Designing a minibinder for a putative gamma-glutamylcyclotransferase

The target is a putative gamma-glutamylcyclotransferase from Sinimarinibacterium flocculans, possibly just one domain of it.

Target sequence: MSGVTLFVYGSLLAPSVLHSLLDRAPAPLPAQLPGYRCSALRGQRFPGIVPSAGAQTPGALIEVSRRELQWLDAWEDDFFERRRMRVLADRAGERPVQAYVLAPCYRHLLAARGWCVDDFARRHAPACAEAVRRWRRDRDPGLRHTTAQSPPPPR

The starting binder is helical, with 65 residues: MLSPRERLLQAAKDSGDDFIVAVVKEYLEDNKDEKEVVDAYIESVLAKAEKEGPNIILKLLRGGQ

Here is the predicted structure of the unmutated complex.
Amino acid sequence: MSGVTLFVYGSLLAPSVLHSLLDRAPAPLPAQLPGYRCSALRGQRFPGIVPSAGAQTPGALIEVSRRELQWLDAWEDDFFERRRMRVLADRAGERPVQAYVLAPCYRHLLAARGWCVDDFARRHAPACAEAVRRWRRDRDPGLRHTTAQSPPPPR
Amino acid sequence: MLSPRERLLQAAKDSGDDFIVAVVKEYLEDNKDEKEVVDAYIESVLAKAEKEGPNIILKLLRGGQ
Repeated sequence: MSGVTLFVYGSLLAPSVLHSLLDRAPAPLPAQLPGYRCSALRGQRFPGIVPSAGAQTPGALIEVSRRELQWLDAWEDDFFERRRMRVLADRAGERPVQAYVLAPCYRHLLAARGWCVDDFARRHAPACAEAVRRWRRDRDPGLRHTTAQSPPPPR
Repeated sequence: MLSPRERLLQAAKDSGDDFIVAVVKEYLEDNKDEKEVVDAYIESVLAKAEKEGPNIILKLLRGGQ
């Protein structure tokens, strides 16, 4: 049984990226996050969300374990803070979830332009998935073909 | 004088990893018209690469939500 419902809105919408991080691609449930705006970040290929009254961010819910969440936290690093919030999910109504929100100290990176998941998926997702696989091997090279222990959280 | 962008490309070449070189070249082309924010970010990437090895370049140029 997964431990956390996570709302995803950026690169984690790409199944190949999720598979590289988790060794599986959790099934998504479409959802909307009210009160947050999603924008491109200058110098980055990933977006961020920030509170914005009247805005909505489209995305999806995935179910992840606490061990899987440790990998996600390490990958997202200090760019994001994982926050509890509520989303509107089709057929499920309002749900409590967690999501990665742009850390306040990086809000100066917000661009005026939106971020396009279809462009990311076509142009960048395969290279991103390969980057994840290489990053994971550096963190625990003995786990390439087996499960051993969770990586330590970033400091 | 090597610029931060030239140093990043050289660090990728010095790694001996053609995939890292390709990622860096694409990143620099995508951000050729963005100077101050991107150059500052590249400096932080170079500093982390010296401490953690060249694969961190991949995370910092491809990673995130």

The target's site includes a loop from Arg42 to Phe46, an aromatic and acidic stretch from Trp75 to Phe80, a helical face from Arg123 to Asp138, and the segment around Tyr9. Every structure and effect described here comes from computational prediction, with nothing measured. Each trial alters the template, meaning the best binder so far.

1. Does the N55E variant bind less well than the template? No, it is predicted to bind about as well. Asn55, in the binder's fourth helix, hydrogen-bonds to the target's Asp138, whereas glutamate only brushes Trp135 and Arg139. That bond seems dispensable, and the template stays.

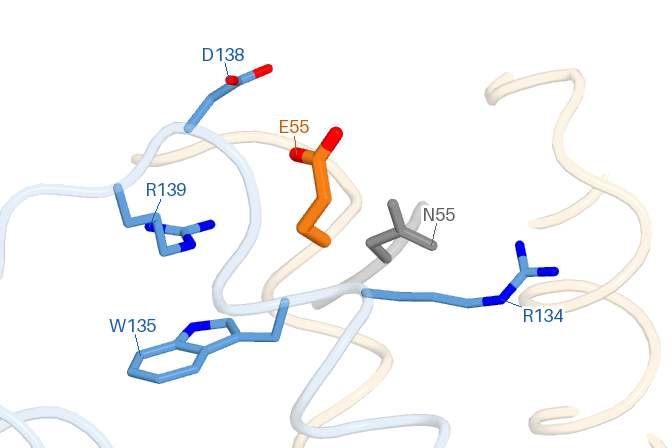
N55E near target Asp138 and Arg139, with the old side chain gray, the new one orange and target residues blue. Only one of the repeated predictions is pictured each time, with dashes for its possible hydrogen bonds; the text goes by what most predictions agree on, which may be fewer bonds.

2. Would E26S with I56W make a stronger or a weaker candidate? Far stronger, the prediction says, and both enter the template. In the second helix, Ser26 replaces a salt bridge to the target's Arg45 with a hydrogen bond. Ile56 hardly reached the target, but the larger tryptophan packs against and hydrogen-bonds to Asp77. Neither replacement can be credited alone.

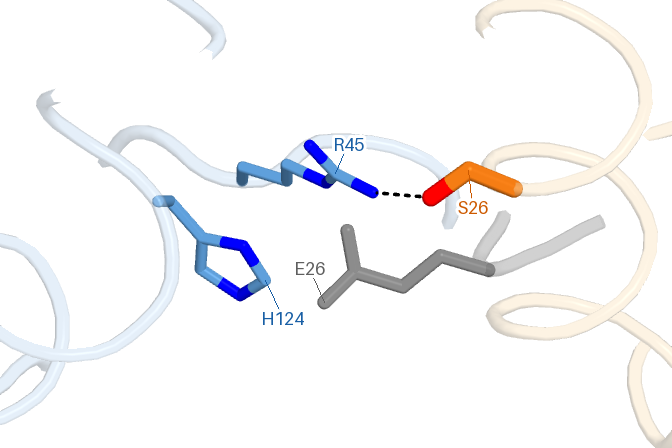
E26S beside target Arg45 and His124.

3. Do F19Y and V38H together affect binding? They seem to: predicted binding weakens greatly, so both are dropped. Tyr19 keeps phenylalanine's packing and adds hydrogen bonds to the target's backbone at Ala127 and Ala131. In the third helix, His38 presses on the target's Arg42, Gly43 and Leu109, where valine only grazed Gly43. The binder's Tyr27 and Trp56 lose hydrogen bonds, perhaps through crowding, but the blame cannot be divided.

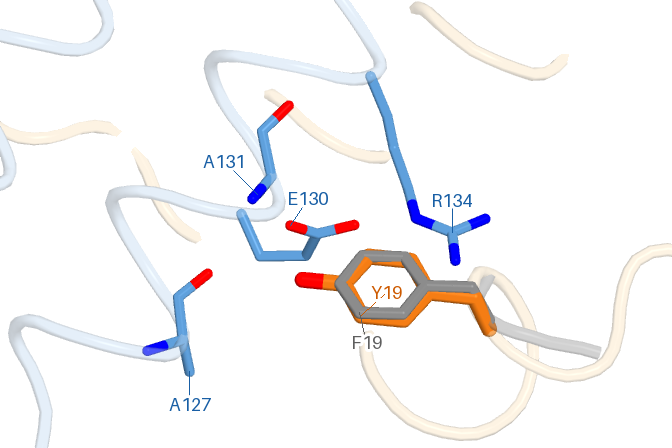
F19Y against target Ala127, Glu130, Ala131 and Arg134.

4. Does R62Y leave the binder binding less well? No, it is predicted to bind better, and Tyr62 joins the template. Arginine, in the fourth helix, reached the target's Phe46, Glu76 and Phe79 and paired with Asp78. Tyrosine instead hydrogen-bonds to Arg45 and lies against Trp75, His124, Ala127, Cys128 and Ala131. An uncharged ring probably suits this largely nonpolar pocket.

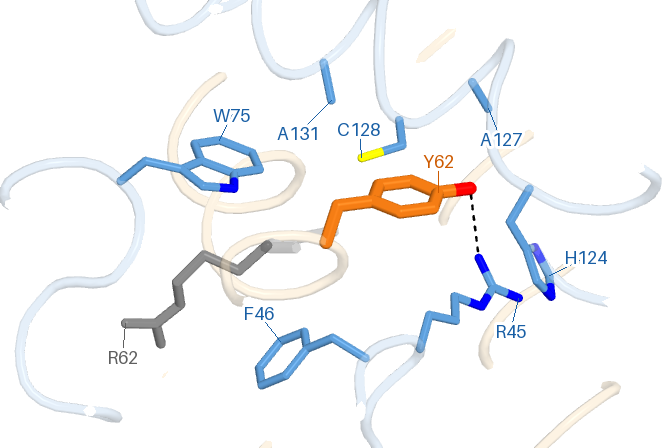
R62Y among target Arg45, Trp75, His124 and Cys128.

5. Is D30E a stronger or a weaker candidate? Neither; it is predicted to be equivalent and is not kept. Both acids form salt bridges with the target's Arg45 and Arg123, and the longer glutamate's extra hydrogen bond to His124 brings no evident gain.

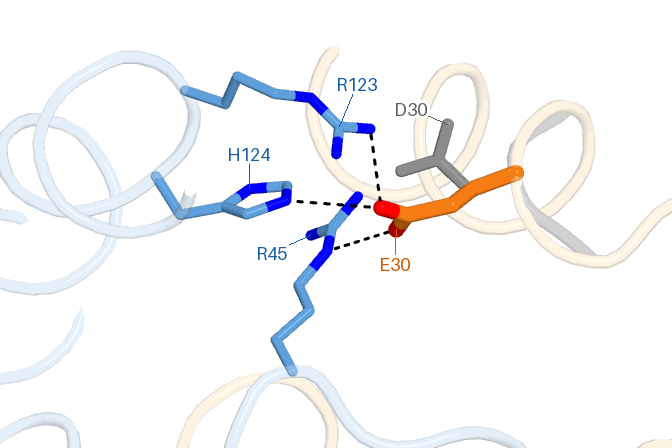
D30E with target Arg45, Arg123 and His124.

6. Does combining L61F and Y62R change binding? Apparently so: predicted binding is much weaker, and the template stands. Phe61 packs on the target's Arg45, Ala127 and Ala131, improving on leucine's faint touch, while Arg62 swings toward Phe46, Glu76 and Phe79. The new ring may be a poor substitute for tyrosine, though the effects are entangled.

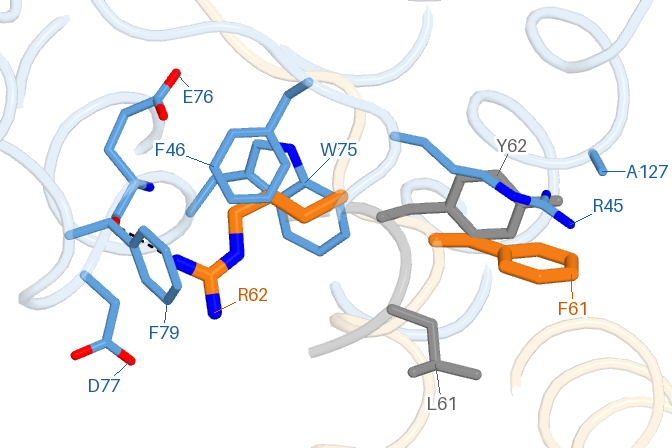
Y62R and L61F near target Arg45, Phe46, Trp75 and Glu76.

7. Does the L60K variant bind less well? No, modelled binding improves, and the template takes Lys60. Leucine merely skimmed the target's Gln44, whereas lysine forms salt bridges with Asp77 and Asp78. A long, positive side chain appears well matched to these neighboring acids.

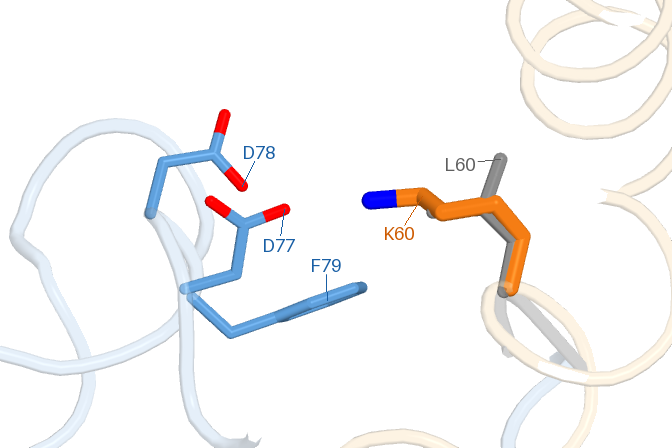
L60K beside target Asp77 and Asp78.

8. Would Q65K be a stronger or a weaker candidate? Weaker, by prediction, so it is discarded. The binder's terminal glutamine nestles against the target's Val8, Tyr9, Gly10 and Leu12, with hydrogen bonds to Tyr9, Ser11 and Glu76. Lysine leaves this niche and only grazes residues such as Phe46 and Phe80, suggesting that an anchor is lost.

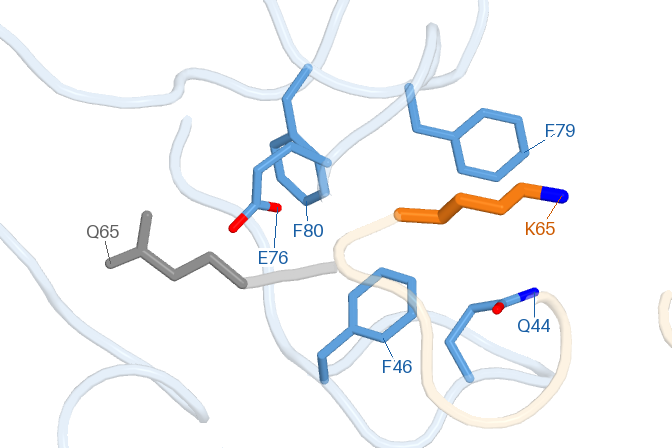
Q65K near target Phe46, Glu76 and Phe80, with the old binder laid onto the new pose.

9. Does Y27A influence binding? It seems to: computed binding weakens, and Tyr27 stays. From the second helix, tyrosine covers the target's Gly43 and hydrogen-bonds to its backbone. Alanine is too short for either, which likely explains the decline.

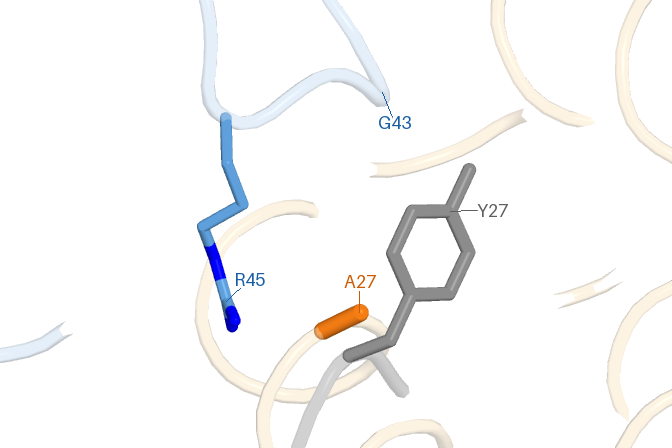
Y27A near target Gly43 and Arg45.

10. Does the variant with L61K and Q65I bind less well? Yes, far less well in the prediction, and neither is kept. Lys61 gives up leucine's slight contact with the target's Arg45, while Ile65 abandons the niche around Tyr9. Losing glutamine probably hurts again, but a positive charge near Arg45 could also contribute.

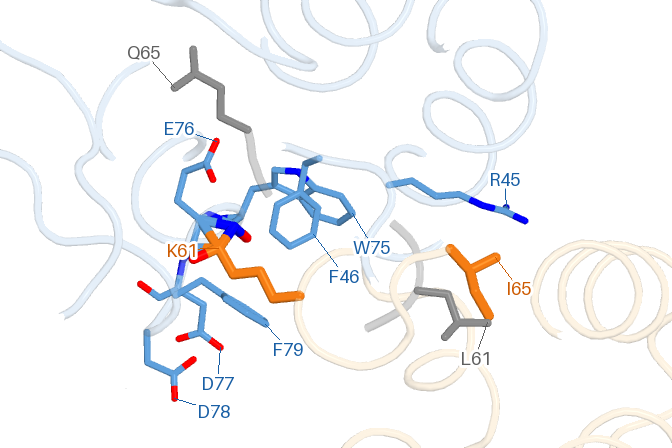
Q65I and L61K near target Arg45, Phe46 and Trp75, with the old binder laid onto the new pose.

11. Do V23A and E34L make a stronger or a weaker candidate? Neither; predicted binding is similar, so the template stays. Ala23 loses only a glancing contact with the target's Arg45. In a binder loop, Leu34 rests on the target's Arg42 as glutamate did.

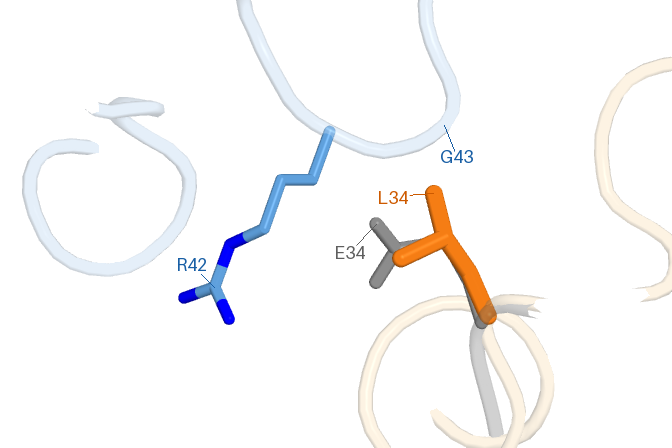
E34L beside target Arg42 and Gly43.

12. Does E34D matter to binding? Not in the prediction, and it is set aside. Aspartate turns packing against the target's Arg42 into a salt bridge. With glutamate, leucine and aspartate faring alike, this position seems indifferent to charge.

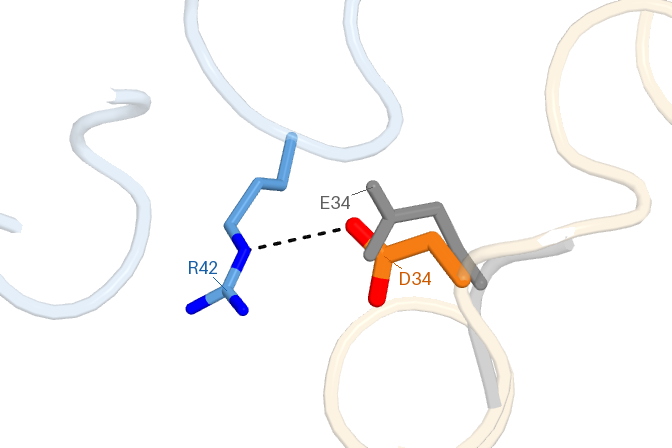
E34D beside target Arg42.

13. Does Y62R alone bind less well than the template? Yes, predicted binding falls sharply, and tyrosine remains. Arginine hydrogen-bonds to the target's His124 and touches Ala131, but loses most of the ring's packing and brings positive charge close to Arg45. It fares worse than tyrosine whichever way it points, so the lost packing is the likeliest common cause.

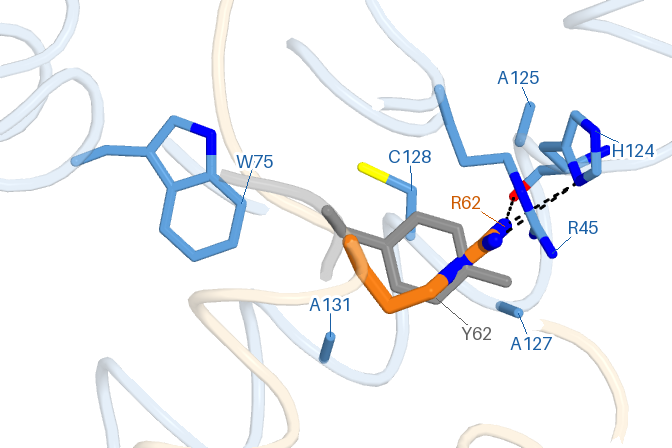
Y62R among target Arg45, Trp75, His124 and Ala131.

14. Would K59Q be a stronger or a weaker candidate? It is predicted to be equivalent, and Lys59 stays. Glutamine loses the salt bridge to the target's Asp77 but still packs on Trp75 and Trp135 and hydrogen-bonds to Trp75's backbone. Those shared contacts may matter more than the charge.

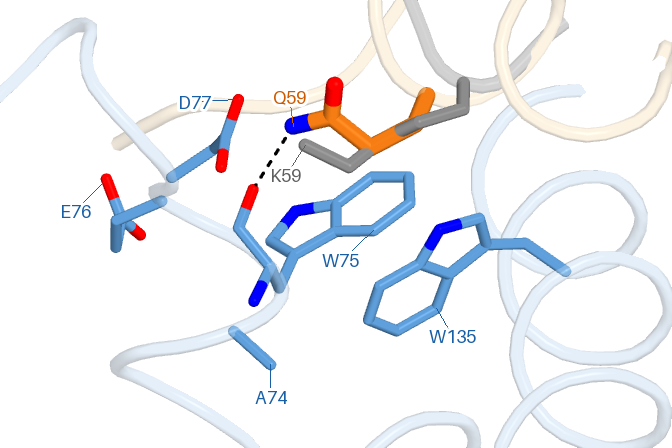
K59Q with target Trp75, Asp77 and Trp135.

15. Does K60H alter binding? It appears to: modelled binding weakens, so lysine is retained. Histidine, shorter and mostly neutral, loses both salt bridges and scarcely reaches the target's Gln44 and Asp77. Like leucine, it seems unable to engage the acidic pair.

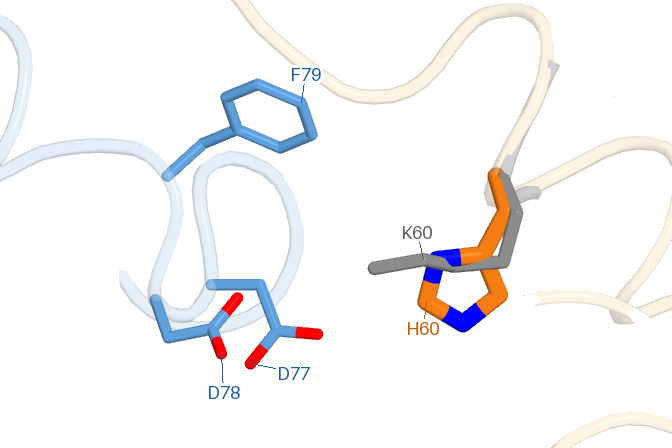
K60H near target Asp77 and Asp78.

16. Does the N31Y variant bind less well? No, it is expected to bind about equally, and is not adopted. Asn31, in the second helix, hydrogen-bonds to the target's Gly43 backbone. Tyrosine packs there and bonds to Gln44's backbone instead, apparently an even exchange.

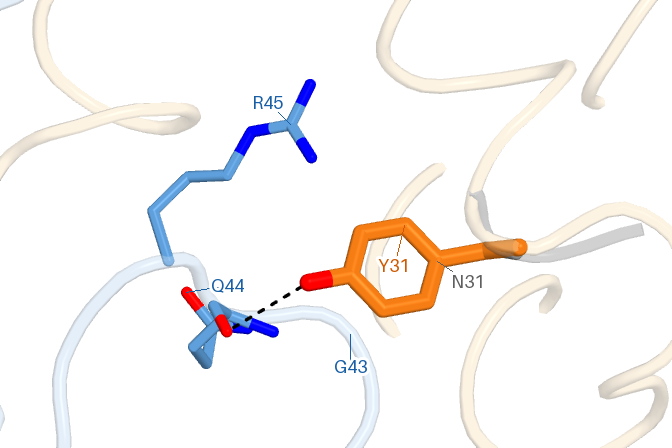
N31Y beside target Gly43 and Gln44.

17. Is N31E a stronger or a weaker candidate? Neither, by prediction, and the template is unchanged. Glutamate rests on the target's Gly43 without asparagine's hydrogen bond, so that bond looks optional.

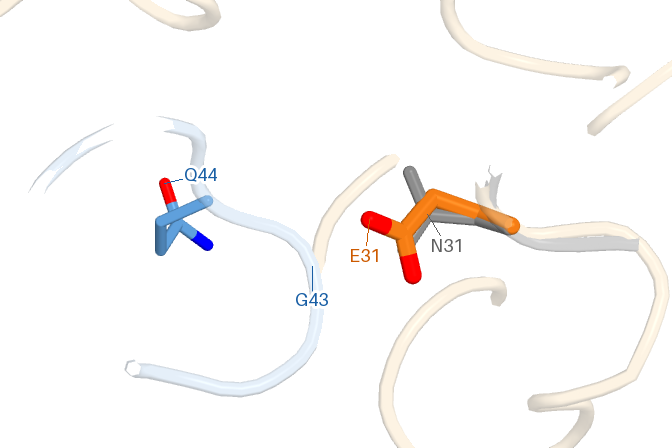
N31E beside target Gly43 and Gln44.

18. Does Y41N affect binding? No change is evident in the prediction, and Tyr41 stays. In the third helix, tyrosine packs on the target's Gln44 and Phe79, while asparagine hydrogen-bonds to Gln44. The ring seems replaceable here.

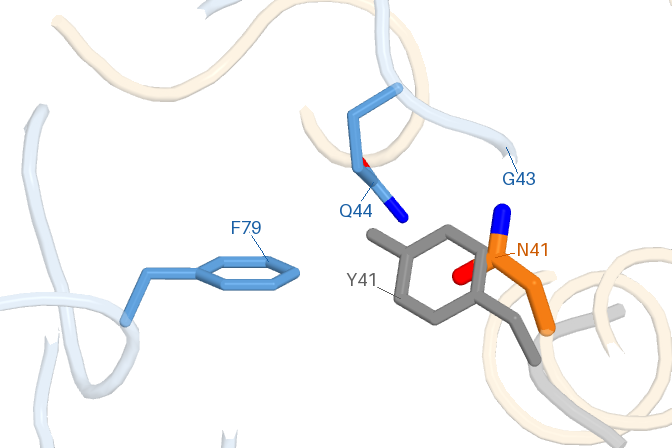
Y41N near target Gln44 and Phe79.

The best design carries E26S, I56W, L60K and R62Y, and is predicted to bind far better than the start, with a confidently modelled interface.

Final sequence: MLSPRERLLQAAKDSGDDFIVAVVKSYLEDNKDEKEVVDAYIESVLAKAEKEGPNWILKKLYGGQ

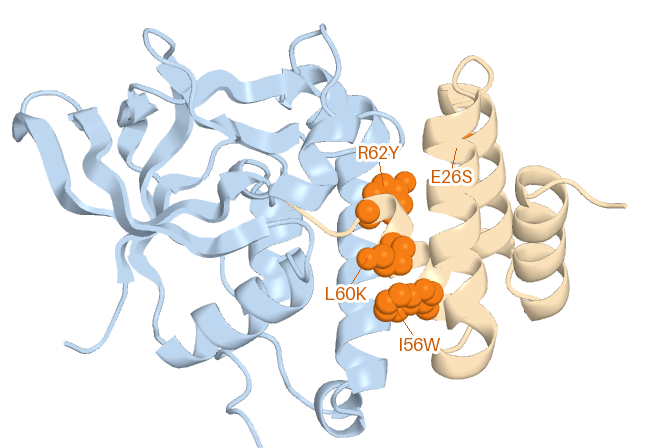
The final complex, with the target pale blue, the binder pale orange and side chains that differ from the start as orange spheres.

The predictions favor three features near the binder's C-terminus: tyrosine at 62 in the pocket lined by the target's Trp75, His124 and Cys128; lysine at 60 facing Asp77 and Asp78; and glutamine at 65 tucked against Tyr9. They also favor tyrosine at 27 over the target's Gly43, and Ser26 with Trp56, whose benefit is seen only as a pair.

Binder positions 31, 34, 41 and 55 tolerate the side chains tried, 30 accepts either acid, and 59 accepts lysine or glutamine. The predictions argue against arginine at 62, leucine or histidine at 60, lysine at 65 and alanine at 27, and against pairing F19Y with V38H or L61K with Q65I. An added hydrogen bond or salt bridge does not by itself promise better predicted binding.